User: The target is a DUF1643 domain-containing protein from Actinomycetes, and the binder is a 66-residue minibinder.
Target sequence: MSYPQLLTPEEKLPAQRPLGSAILSDCERYRYLLGREWAVGPTAVFVMLNPSTADALRDDPTIRRCLRYAQDWGCGALMVANLYAWRATEPADLWLADDPVGPENDAHLYAAAAIAAESGGPLVGAWGANARPDRIAAVLALPGMDRLTALAVTKAGQPKHPLYLKADLTPQPWSRPAN
Starting binder, the first template: MARAPFKFRIVFEFEDPDDDDDDERARRWADRYVRALAAASDAGDFKDVPRREDIDYEVEIFYRRR

Predicted complex (target, then binder):
Amino acid sequence: MSYPQLLTPEEKLPAQRPLGSAILSDCERYRYLLGREWAVGPTAVFVMLNPSTADALRDDPTIRRCLRYAQDWGCGALMVANLYAWRATEPADLWLADDPVGPENDAHLYAAAAIAAESGGPLVGAWGANARPDRIAAVLALPGMDRLTALAVTKAGQPKHPLYLKADLTPQPWSRPAN
Amino acid sequence: MARAPFKFRIVFEFEDPDDDDDDERARRWADRYVRALAAASDAGDFKDVPRREDIDYEVEIFYRRR
């Protein structure tokens, strides 16, 4: 591990038995949240574009990357929330849904952001280039979203998806690009 | 106008079905999360926020199949 880019030893938290969770609509077309717990400590929250159609509790490469980041930052838990709660593997399929956002999603985003703040964990935007501007604006208007950070930004200034980013990134102040 | 009720499932998965601690951890997680969700109603700052009485959820606990 790189010494300057990692949590110091005195900040390492006691381990706990792993816990996996998901919050699903009754019809299972929406996944509002994916959660992981492995230690006592802050909760890192990532706000991504949308969940995949894979098993609601399965760690895909993106989730494994988020787990690595959260652990390196000294967090004991992870939550993944989304701009759109509709489960789709390809972003193009997301736009085929009648309601890609989901009727409960704003409340779940609020709750996740509040948990990050209460625990002292970061709130990280990670939705990439495919989000629609009206949805971004709606989410940024929610209470607590002024705390959003990014690991990296796209050419247009949107928070990048975490897969394939450098492993040693940390959350940085971010604000919606003008224009 | 009447608000739509909030209804969702909180699903947990564990590897070891003999660990009594898993039920308590799942319920503690759910209690914490639902408290945060209900606080959105108390904040009162955006449309279609669930009221505490409108939150209807189930906790489901699964163990990994062998």
């Amino acid at each position: 591990m790189s010494y300057p880019q990692l949590l110091t030893p005195e900040e390492k938290l006691p381990a706990q038995r792993p816990l996996g969770s998901a919050i699903l609509s009754d019809c299972e077309r929406y996944r509002y949240l994916l959660g992981r717990e492995w230690a006592v400590g802050p909760t890192a929250v990532f706000v991504m574009l949308n969940p995949s159609t894979a098993d609601a509790l399965r760690d895909d490469p993106t989730i494994r990357r988020c787990l690595r980041y959260a652990q390196d930052w000294g967090c004991g838990a992870l939550m993944v929330a989304n701009l759109y709660a509709w489960r789709a593997t390809e972003p193009a399929d997301l736009w085929l849904a009648d309601d890609p956002v989901g009727p409960e999603n704003d409340a779940h985003l609020y709750a996740a952001a509040a948990i990050a703040a209460e625990s002292g964990g970061p709130l990280v935007g990670a939705w990439g280039a495919n989000a629609r501007p009206d949805r971004i604006a709606a989410v940024l208007a929610l209470p607590g979203m002024d705390r959003l950070t990014a690991l990296a930004v796209t050419k247009a200034g949107q928070p990048k998806h975490p897969l394939y980013l450098k492993a040693d990134l940390t959350p940085q102040p971010w604000s919606r690009p003008a224009n | 106008m009447a608000r739509a009720p909030f209804k969702f499932r909180i699903v947990f998965e564990f590897e070891d079905p003999d660990d009594d601690d898993d039920d308590e951890r799942a319920r503690r997680w759910a209690d914490r999360y639902v408290r945060a969700l209900a606080a959105a109603s108390d904040a009162g700052d955006f449309k279609d926020v669930p009221r505490r009485e409108d939150i209807d959820y189930e906790v489901e606990i699964f163990y990994r199949r062998r």
Nothing here is measured in a lab: the structures come from a prediction model, and each effect is called from the score that model gives the interface. The first trial puts glutamine in place of Phe6, arginine in place of Lys7 and lysine in place of Arg9, all on the binder's first strand. What do the old residues do, and what follows?

Expert: In the template, Phe6 packs against the target's Glu104 and Ala107. Lys7 forms a salt bridge with Asp26, and its backbone hydrogen-bonds to Glu104. Arg9 pairs with Leu24 backbone to backbone and forms a salt bridge with Glu28. The triple mutant is predicted to bind much worse, so the template stays. The modelled pose shifts: Gln6 and Arg7 hold no steady contact, Lys9 reaches only Asp26, and the binder's Arg25 loses its salt bridge with Glu37. Polar Gln6 is probably a poor substitute for a greasy ring, though three mutations arrive together.

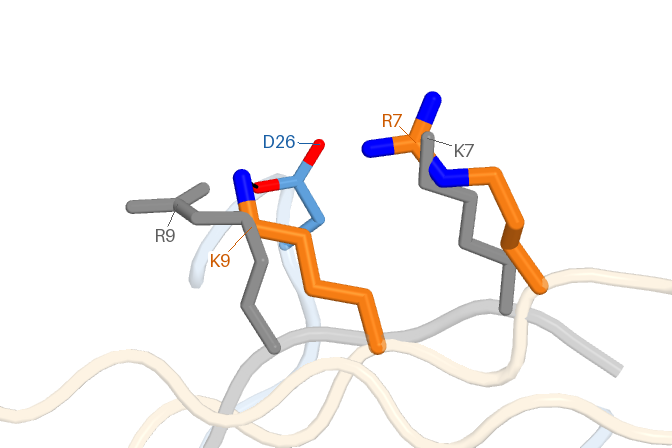
Arginine in place of Lys7 and lysine in place of Arg9, near the target's Asp26, with the old binder laid onto the new pose; old side chains are gray, new ones orange and target residues blue. Only one of the repeated predictions is pictured each time, with dashes for its possible hydrogen bonds; a bond that most other predictions lack is treated as absent in the text.

User: Next, tyrosine in place of both Phe6 and Phe12, also on the first strand. What changes?

Expert: Phe6 sits on Glu104 and Ala107, while Phe12 covers the target's Leu19 and Ser21. The pair is disfavored by the calculation, plainly but not drastically, and the template is kept. Both tyrosines keep the contacts of the rings they replace. Elsewhere, the binder's Trp29 loses Ser21 and its Asp45 gains Pro143. The contacts do little to explain the drop; the slightly weakened Trp29 packing may be part of it.

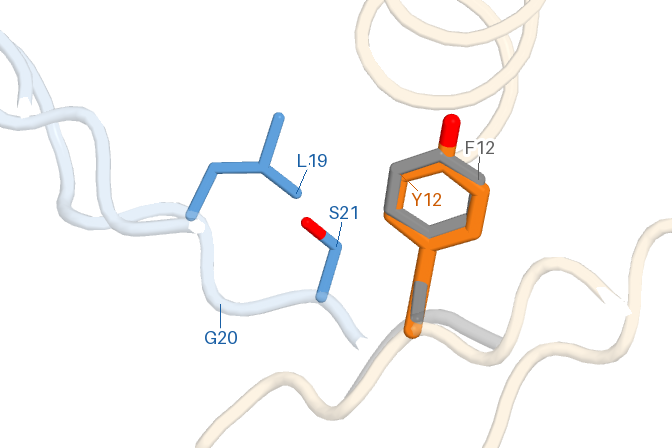
Tyrosine in place of Phe12, beside the target's Leu19, Gly20 and Ser21.

User: What about leucine in place of Arg9 and leucine in place of Tyr33, which lies on the first helix?

Expert: Arg9 contributes the strand pairing with Leu24 and the salt bridge with Glu28. Tyr33 packs among the target's Ile23, Leu33, His108, Ala111 and Ile115, and hydrogen-bonds to His108. Together the two leucines are computed to be highly unfavorable; the template does not change. The model finds no pose it can trust, so there are no new contacts to read. One likely factor is charge: leucine cannot answer Glu28 as arginine does.

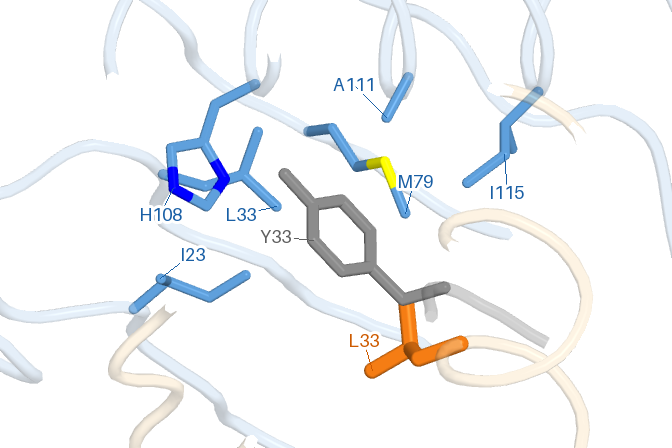
Leucine in place of Tyr33, laid onto the earlier design's pose, with the target's Ile23, Leu33, Met79, His108, Ala111 and Ile115.

User: Now tyrosine in place of Phe8 on the strand, with isoleucine in place of Leu37 on the helix.

Expert: Phe8 packs on Ile23 and His108; Leu37 packs on Ala107, His108 and Ala111. This variant is a poorer predicted binder, and the template remains as it was. Tyr8 now leans on Glu104 and His108 without Ile23, and Ile37 keeps only Ala111. Nearby, Phe6 loses Ala107 and the backbone of Lys7 loses its hydrogen bond to Glu104. Reduced nonpolar packing is a reasonable explanation, but the two mutations cannot be separated.

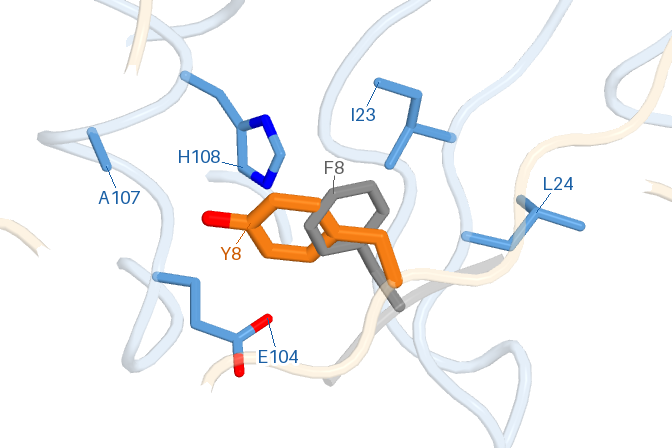
Tyrosine in place of Phe8, near the target's Ile23, Leu24, Glu104, Ala107 and His108.

User: Suppose valine replaces Ala26, phenylalanine replaces Tyr33, and alanine replaces Pro50. How does that fare?

Expert: Ala26, on the helix, has no steady target contact. Tyr33 has its broad packing and the hydrogen bond to His108, and Pro50, in a loop, packs on Ala107. The trio is predicted to bind far worse, leaving the template in place. No reliable pose emerges, so the contacts cannot explain the result. Phenylalanine keeps the aromatic ring but lacks the hydroxyl; whether that matters here is left open by the other two mutations.

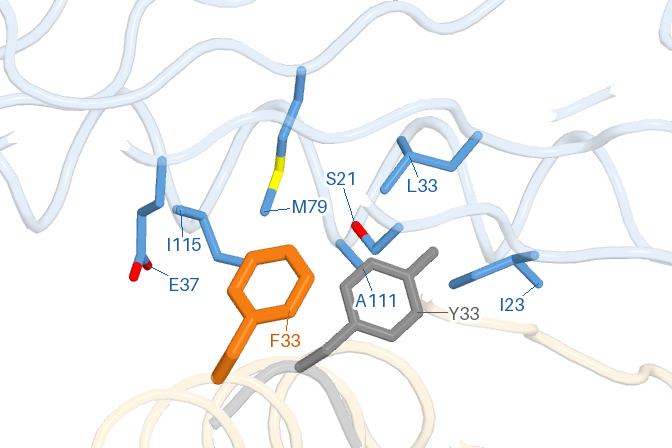
Phenylalanine in place of Tyr33, laid onto the earlier design's pose, with the target's Ser21, Ile23, Leu33, Glu37, Met79, Ala111 and Ile115.

User: Try aspartate in place of Glu13 on the strand and phenylalanine in place of Arg32 on the helix.

Expert: Glu13 pairs with Gly20 backbone to backbone and packs on Leu57. Arg32 only skims Thr43, Ile115 and Ser119. The calculation sees essentially no change, so the template is retained. Asp13 preserves both contacts of Glu13. Phe32 settles on Ile115, while the binder's Ala36 loses Ala111. That nonpolar gain and loss may roughly cancel.

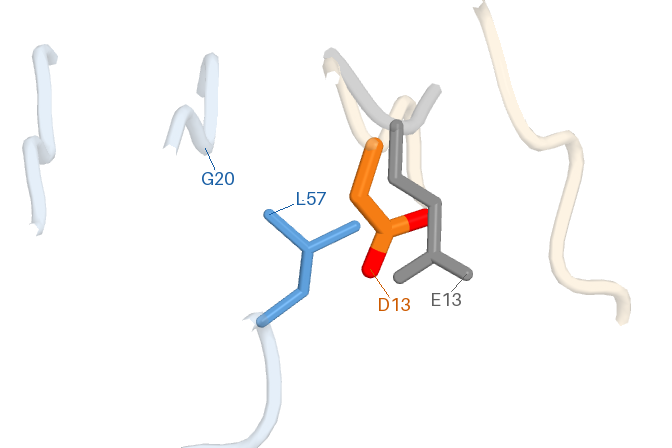
Aspartate in place of Glu13, beside the target's Gly20 and Leu57.

User: And tyrosine in place of Phe12, asparagine in place of Glu13, and serine in place of Asp19?

Expert: Phe12 covers Leu19 and Ser21, Glu13 pairs with Gly20 and packs on Leu57, and Asp19, in a loop, touches nothing steadily. This combination is strongly disfavored by the calculation, and the template stands. Yet the local contacts survive: Tyr12 keeps both partners, Asn13 adds Ala56 to its own, and Ser19 meets Arg17 of the target. The visible cost is at Trp29, which loses Ser21 and Leu33. That lost packing may contribute, but it hardly accounts for so large a fall.

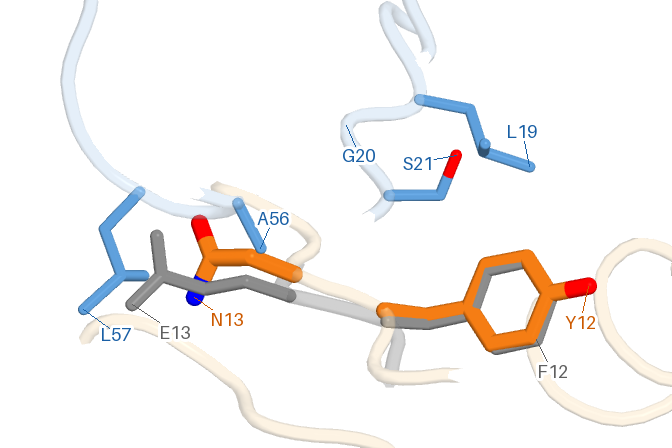
Tyrosine in place of Phe12 and asparagine in place of Glu13, with the target's Leu19, Gly20, Ser21, Ala56 and Leu57.

User: Three helix positions next: isoleucine in place of Tyr33, methionine in place of Leu37, and tryptophan in place of Ala40.

Expert: Tyr33 has its wide packing and the bond to His108, Leu37 sits on Ala107, His108 and Ala111, and Ala40 rests on Tyr110. The variant is predicted to bind about as well as the template, which is kept. Ile33 holds Ile23 and Leu33 and adds Met79; Met37 keeps Ala107 and His108. Trp40 spreads over Asp106, Ala107, Tyr110, Leu142 and Pro143. Some neighboring contacts disappear, including Trp29 with Leu33. The large new ring at position 40 possibly makes up for what Tyr33 gave.

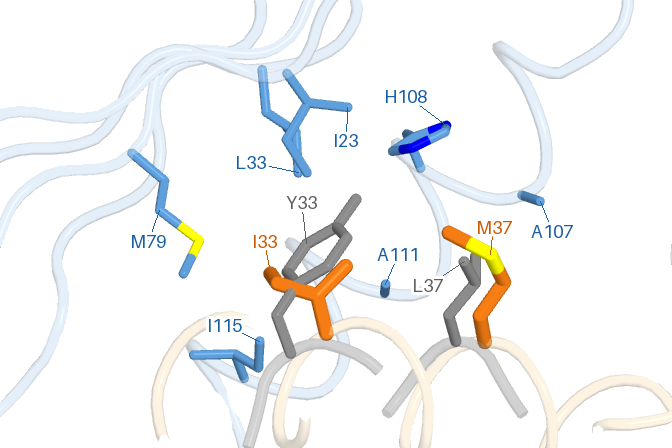
Isoleucine in place of Tyr33 and methionine in place of Leu37, near the target's Ile23, Leu33, Met79, Ala107, His108, Ala111 and Ile115.

User: What if isoleucine again replaces Tyr33, this time with tyrosine in place of Arg9?

Expert: Arg9 brings its backbone pairing with Leu24 and its salt bridge with Glu28; Tyr33 brings its packing and the bond to His108. The pair is computed to be very unfavorable, and the template is unchanged. The model settles on no dependable pose. Tyrosine, like leucine before it, has no positive charge to set against Glu28, which may be why position 9 resists both.

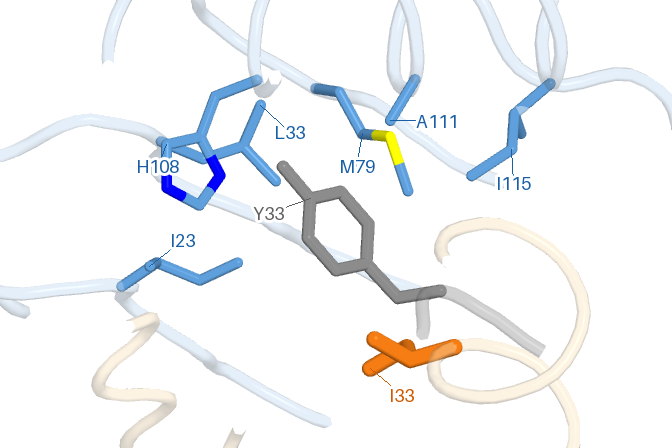
Isoleucine in place of Tyr33, laid onto the earlier design's pose, with the target's Ile23, Leu33, Met79, His108, Ala111 and Ile115.

User: Take arginine in place of Lys7 and lysine in place of Arg9, this time leaving Phe6 alone.

Expert: Lys7 has its salt bridge with Asp26 and its backbone bond to Glu104, and Arg9 its salt bridge with Glu28 and pairing with Leu24. The swap is predicted to make no real difference, so the template carries on. Arg7 keeps every contact of Lys7. Lys9 keeps those of Arg9 and also packs on Asp26, while the binder's Arg32 gains a salt bridge with Glu37. Positive charge is conserved at both positions, which probably suffices. Since the first trial differs only by adding Gln6, its large loss appears to trace to that mutation.

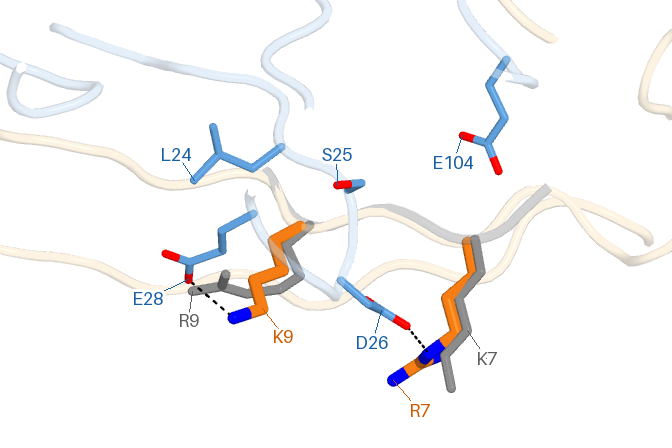
Arginine in place of Lys7 and lysine in place of Arg9, near the target's Leu24, Ser25, Asp26, Glu28 and Glu104.

User: Leucine in place of Phe14, at the end of the strand, and alanine in place of Asp45, in a loop?

Expert: Phe14 packs on Leu19, and Asp45 has no steady contact. By the calculation the result is neutral, and the template is not replaced. Leu14 merely grazes Leu19, as its smaller size might suggest, while Ala45 now packs on Tyr110. Arg25 loses its salt bridge with Glu37, Lys7 its packing on Asp26, and Leu37 its contact with His108. The new contact at Tyr110 may offset some of this.

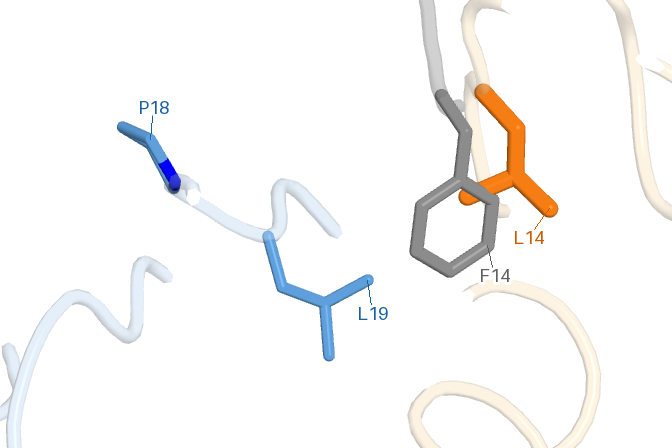
Leucine in place of Phe14, near the target's Pro18 and Leu19.

User: Now two larger side chains: tryptophan in place of Asp16, in a loop, and isoleucine in place of Ala39, on the helix.

Expert: Both old residues are marginal, Asp16 lying near Arg17 and Ala39 near Tyr110. The double mutant is a much poorer predicted binder, so the template holds. With no trustworthy pose, there are no contacts to diagnose. Added bulk at the edge of the interface could be hard to accommodate, though which mutation matters is unknown.

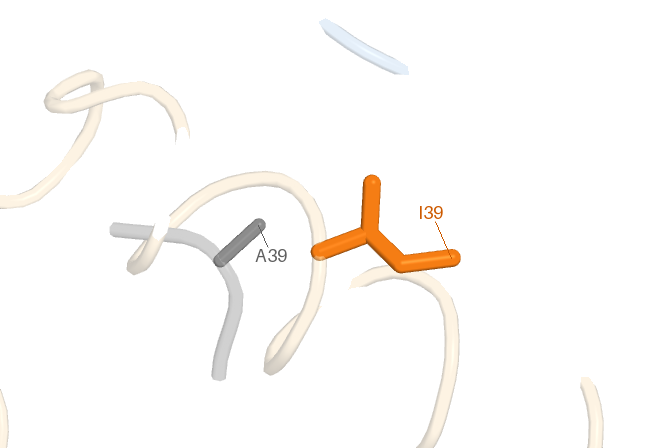
Isoleucine in place of Ala39, laid onto the earlier design's pose; no target residue lies close enough to be drawn.

User: How about asparagine in place of Trp29, with isoleucine in place of Tyr33?

Expert: Trp29 sits mid-helix and packs on Leu19, Ser21, Ile23, Leu33, Glu37 and Met79. Tyr33 covers the neighboring Ile23, Leu33, His108, Ala111 and Ile115, with its bond to His108. The calculation disfavors this pair heavily, and the template persists. Again no credible pose results. Asparagine is small and polar, so it probably cannot replace the broad nonpolar surface of tryptophan.

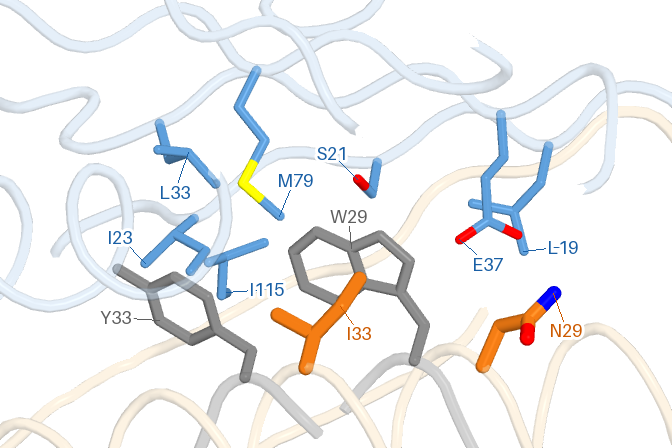
Asparagine in place of Trp29 and isoleucine in place of Tyr33, laid onto the earlier design's pose, with the target's Leu19, Ser21, Ile23, Leu33, Glu37, Met79 and Ile115.

User: Glutamine in place of Phe12, methionine in place of Phe14, arginine in place of Asp19: what then?

Expert: Phe12 packs on Leu19 and Ser21, Phe14 on Leu19, and Asp19 on nothing steady. Predicted binding is about level with the template, which remains. Gln12 gives up Leu19 but packs on Ser21 and hydrogen-bonds to it. Met14 still covers Leu19, Arg19 finds no steady partner, and Arg25 stops packing on Leu19. The polar contact with Ser21 may compensate for the lost ring.

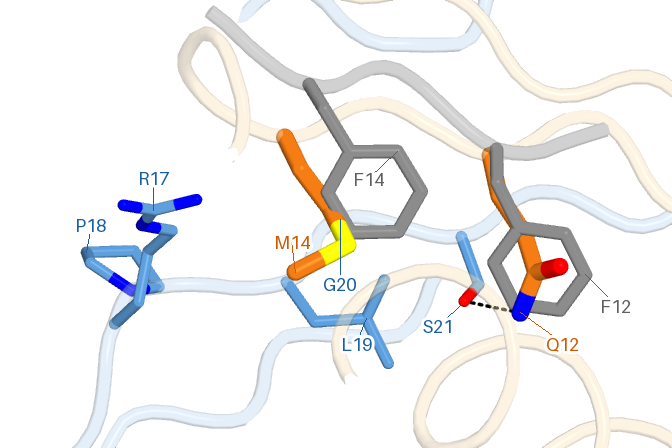
Glutamine in place of Phe12 and methionine in place of Phe14, near the target's Arg17, Pro18, Leu19, Gly20 and Ser21.

User: Next, lysine in place of Val11, valine in place of Glu13, and glutamate in place of Asp18.

Expert: Val11 pairs with Ala22 backbone to backbone and packs on Leu24 and Leu57. Glu13 pairs with Gly20 and packs on Leu57, and Asp18, in a loop, has no steady contact. The trio is predicted to bind better, so all three mutations enter the template. Lys11 keeps the contacts of Val11 and adds a salt bridge with Glu28; Val13 keeps those of Glu13, and Glu18 comes just within reach of Arg17. The backbones of Glu15 and Pro17 gain hydrogen bonds to Arg17, and the side chain of Arg64 gains one to the backbone of Leu57. The new charge pair at Glu28 is a plausible contributor, but the credit is shared.

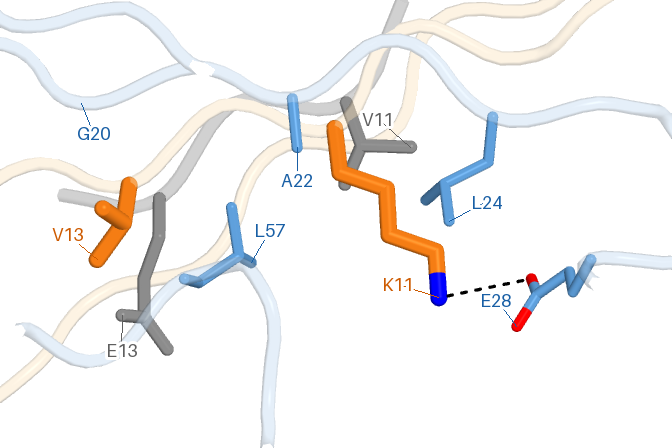
Lysine in place of Val11 and valine in place of Glu13, with the target's Gly20, Ala22, Leu24, Glu28 and Leu57.

User: On this new template, methionine replaces Phe6, glutamine replaces Phe8, and methionine replaces Trp29. What happens?

Expert: Phe6 packs on Glu104 and Ala107, and Phe8 on Ile23 and His108. Trp29 has its wide packing and now a hydrogen bond to Glu37. Losing all three rings is computed to be severely unfavorable, and the template stays put. Met6 holds nothing steadily, Gln8 just brushes Glu104, and Met29 retains only Glu37. Lys7 also loses its salt bridge with Asp26 and its backbone bond to Glu104. The likely cause is the loss of broad aromatic packing, with no way to divide the blame.

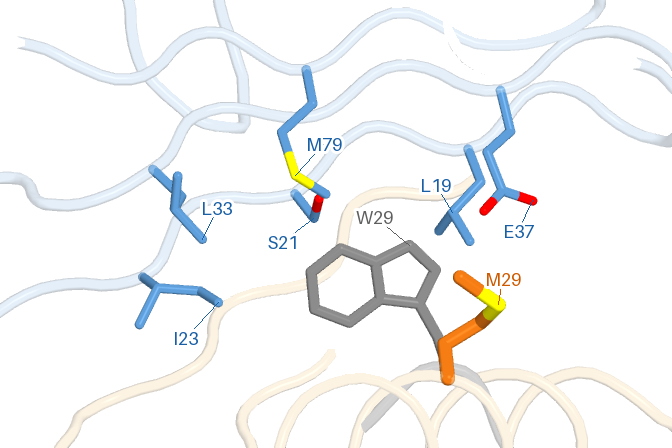
Methionine in place of Trp29, near the target's Leu19, Ser21, Ile23, Leu33, Glu37 and Met79.

User: Then valine in place of Pro5, arginine in place of Lys7, and asparagine in place of Phe8?

Expert: Pro5, in the loop before the strand, is only marginally near Glu104. Lys7 has Asp26 and its backbone bond to Glu104, and Phe8 has Ile23 and His108. The prediction hardly moves, and the template is kept. Val5 has no steady contact. Arg7 keeps the salt bridge and backbone bond, and Asn8 still packs on Ile23 while hydrogen-bonding to Glu104. Trp29 loses Leu19. That polar bond from Asn8 may balance the missing ring.

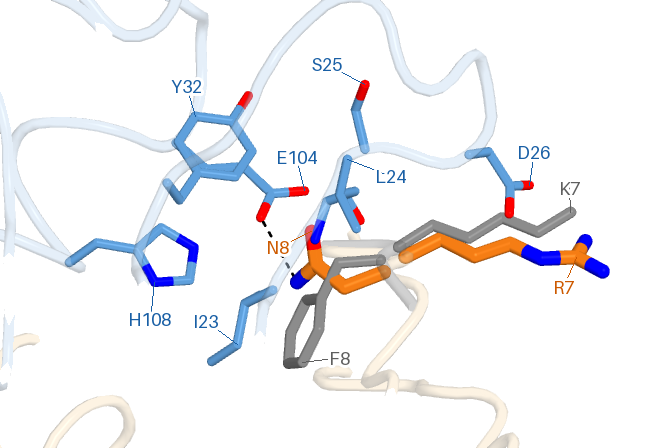
Arginine in place of Lys7 and asparagine in place of Phe8, near the target's Ile23, Leu24, Ser25, Asp26, Tyr32, Glu104 and His108.

User: And arginine in place of Lys7 with glycine in place of Asp48, in a loop?

Expert: Lys7 packs on Asp26, forms a salt bridge with it, and bonds to Glu104 through its backbone; Asp48 has no steady contact. This pair is favored by the calculation, and both mutations join the template. Arg7 keeps the salt bridge and the backbone bond, and Gly48 lies just beside Pro103 and Ala107. Phe6 gains His108, Arg9 gains packing on Asp26, and Ala43 gains Pro143. Arginine at position 7 is neutral in two earlier combinations, so the small, uncharged glycine may help, but no trial tests it alone.

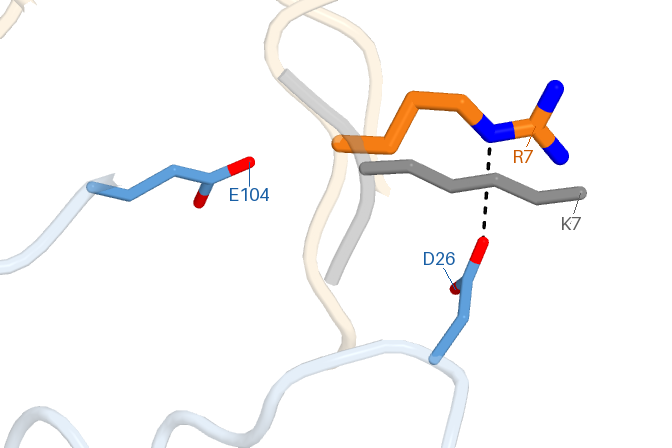
Arginine in place of Lys7, near the target's Asp26 and Glu104.

User: Which design stands as the overall best, and what does it carry?

Expert: It is the template as it now stands, with Arg7, Lys11, Val13, Glu18 and Gly48, and it is predicted to bind better than the starting design.
Final binder: MARAPFRFRIKFVFEDPEDDDDDERARRWADRYVRALAAASDAGDFKGVPRREDIDYEVEIFYRRR

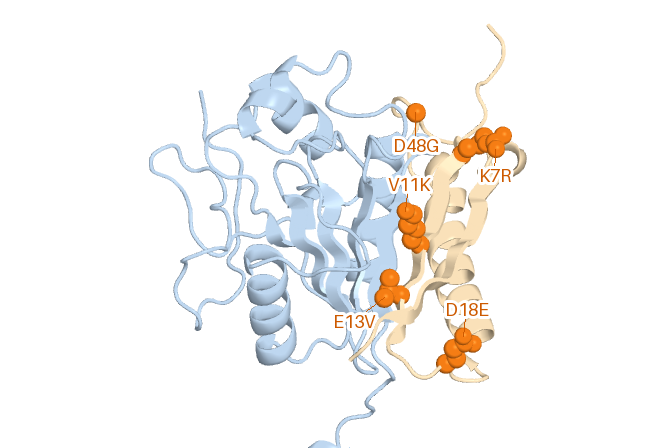
The whole final complex, target pale blue and binder pale orange, with the side chains that differ from the start shown as orange spheres.

User: So what does this target want from a binder?

Expert: The predictions favor a greasy, largely aromatic core with positive charge beside it. Trp29 looks central, spanning Leu19 to Met79 on the target; asparagine and methionine there both appear in heavy losses, though never alone. Phe6 should stay a phenylalanine: glutamine is the best-isolated damaging mutation, and tyrosine and methionine occur only in poorer combinations. Position 8 is less strict, since asparagine is tolerated in one setting, while tyrosine and glutamine sit in unfavorable ones.

Tyr33 is best kept. Isoleucine is tolerated only alongside Met37 and Trp40, and every other replacement trial there ends without a reliable pose, always with other mutations present.

Asp26 and Glu28 call for positive side chains. Lysine and arginine both serve at positions 7 and 9, whereas leucine and tyrosine at 9 accompany collapse. Lys11 adds a further partner for Glu28 and belongs to a favorable trio.

The strand's far end is more forgiving: position 12 accepts glutamine and position 14 accepts leucine or methionine, in the combinations tried. At position 13, valine appears in a favorable set and aspartate in a neutral one. What the predictions advise against is stripping the aromatic core, removing positive charge opposite Glu28, and, more tentatively, adding bulk at positions 16 and 39.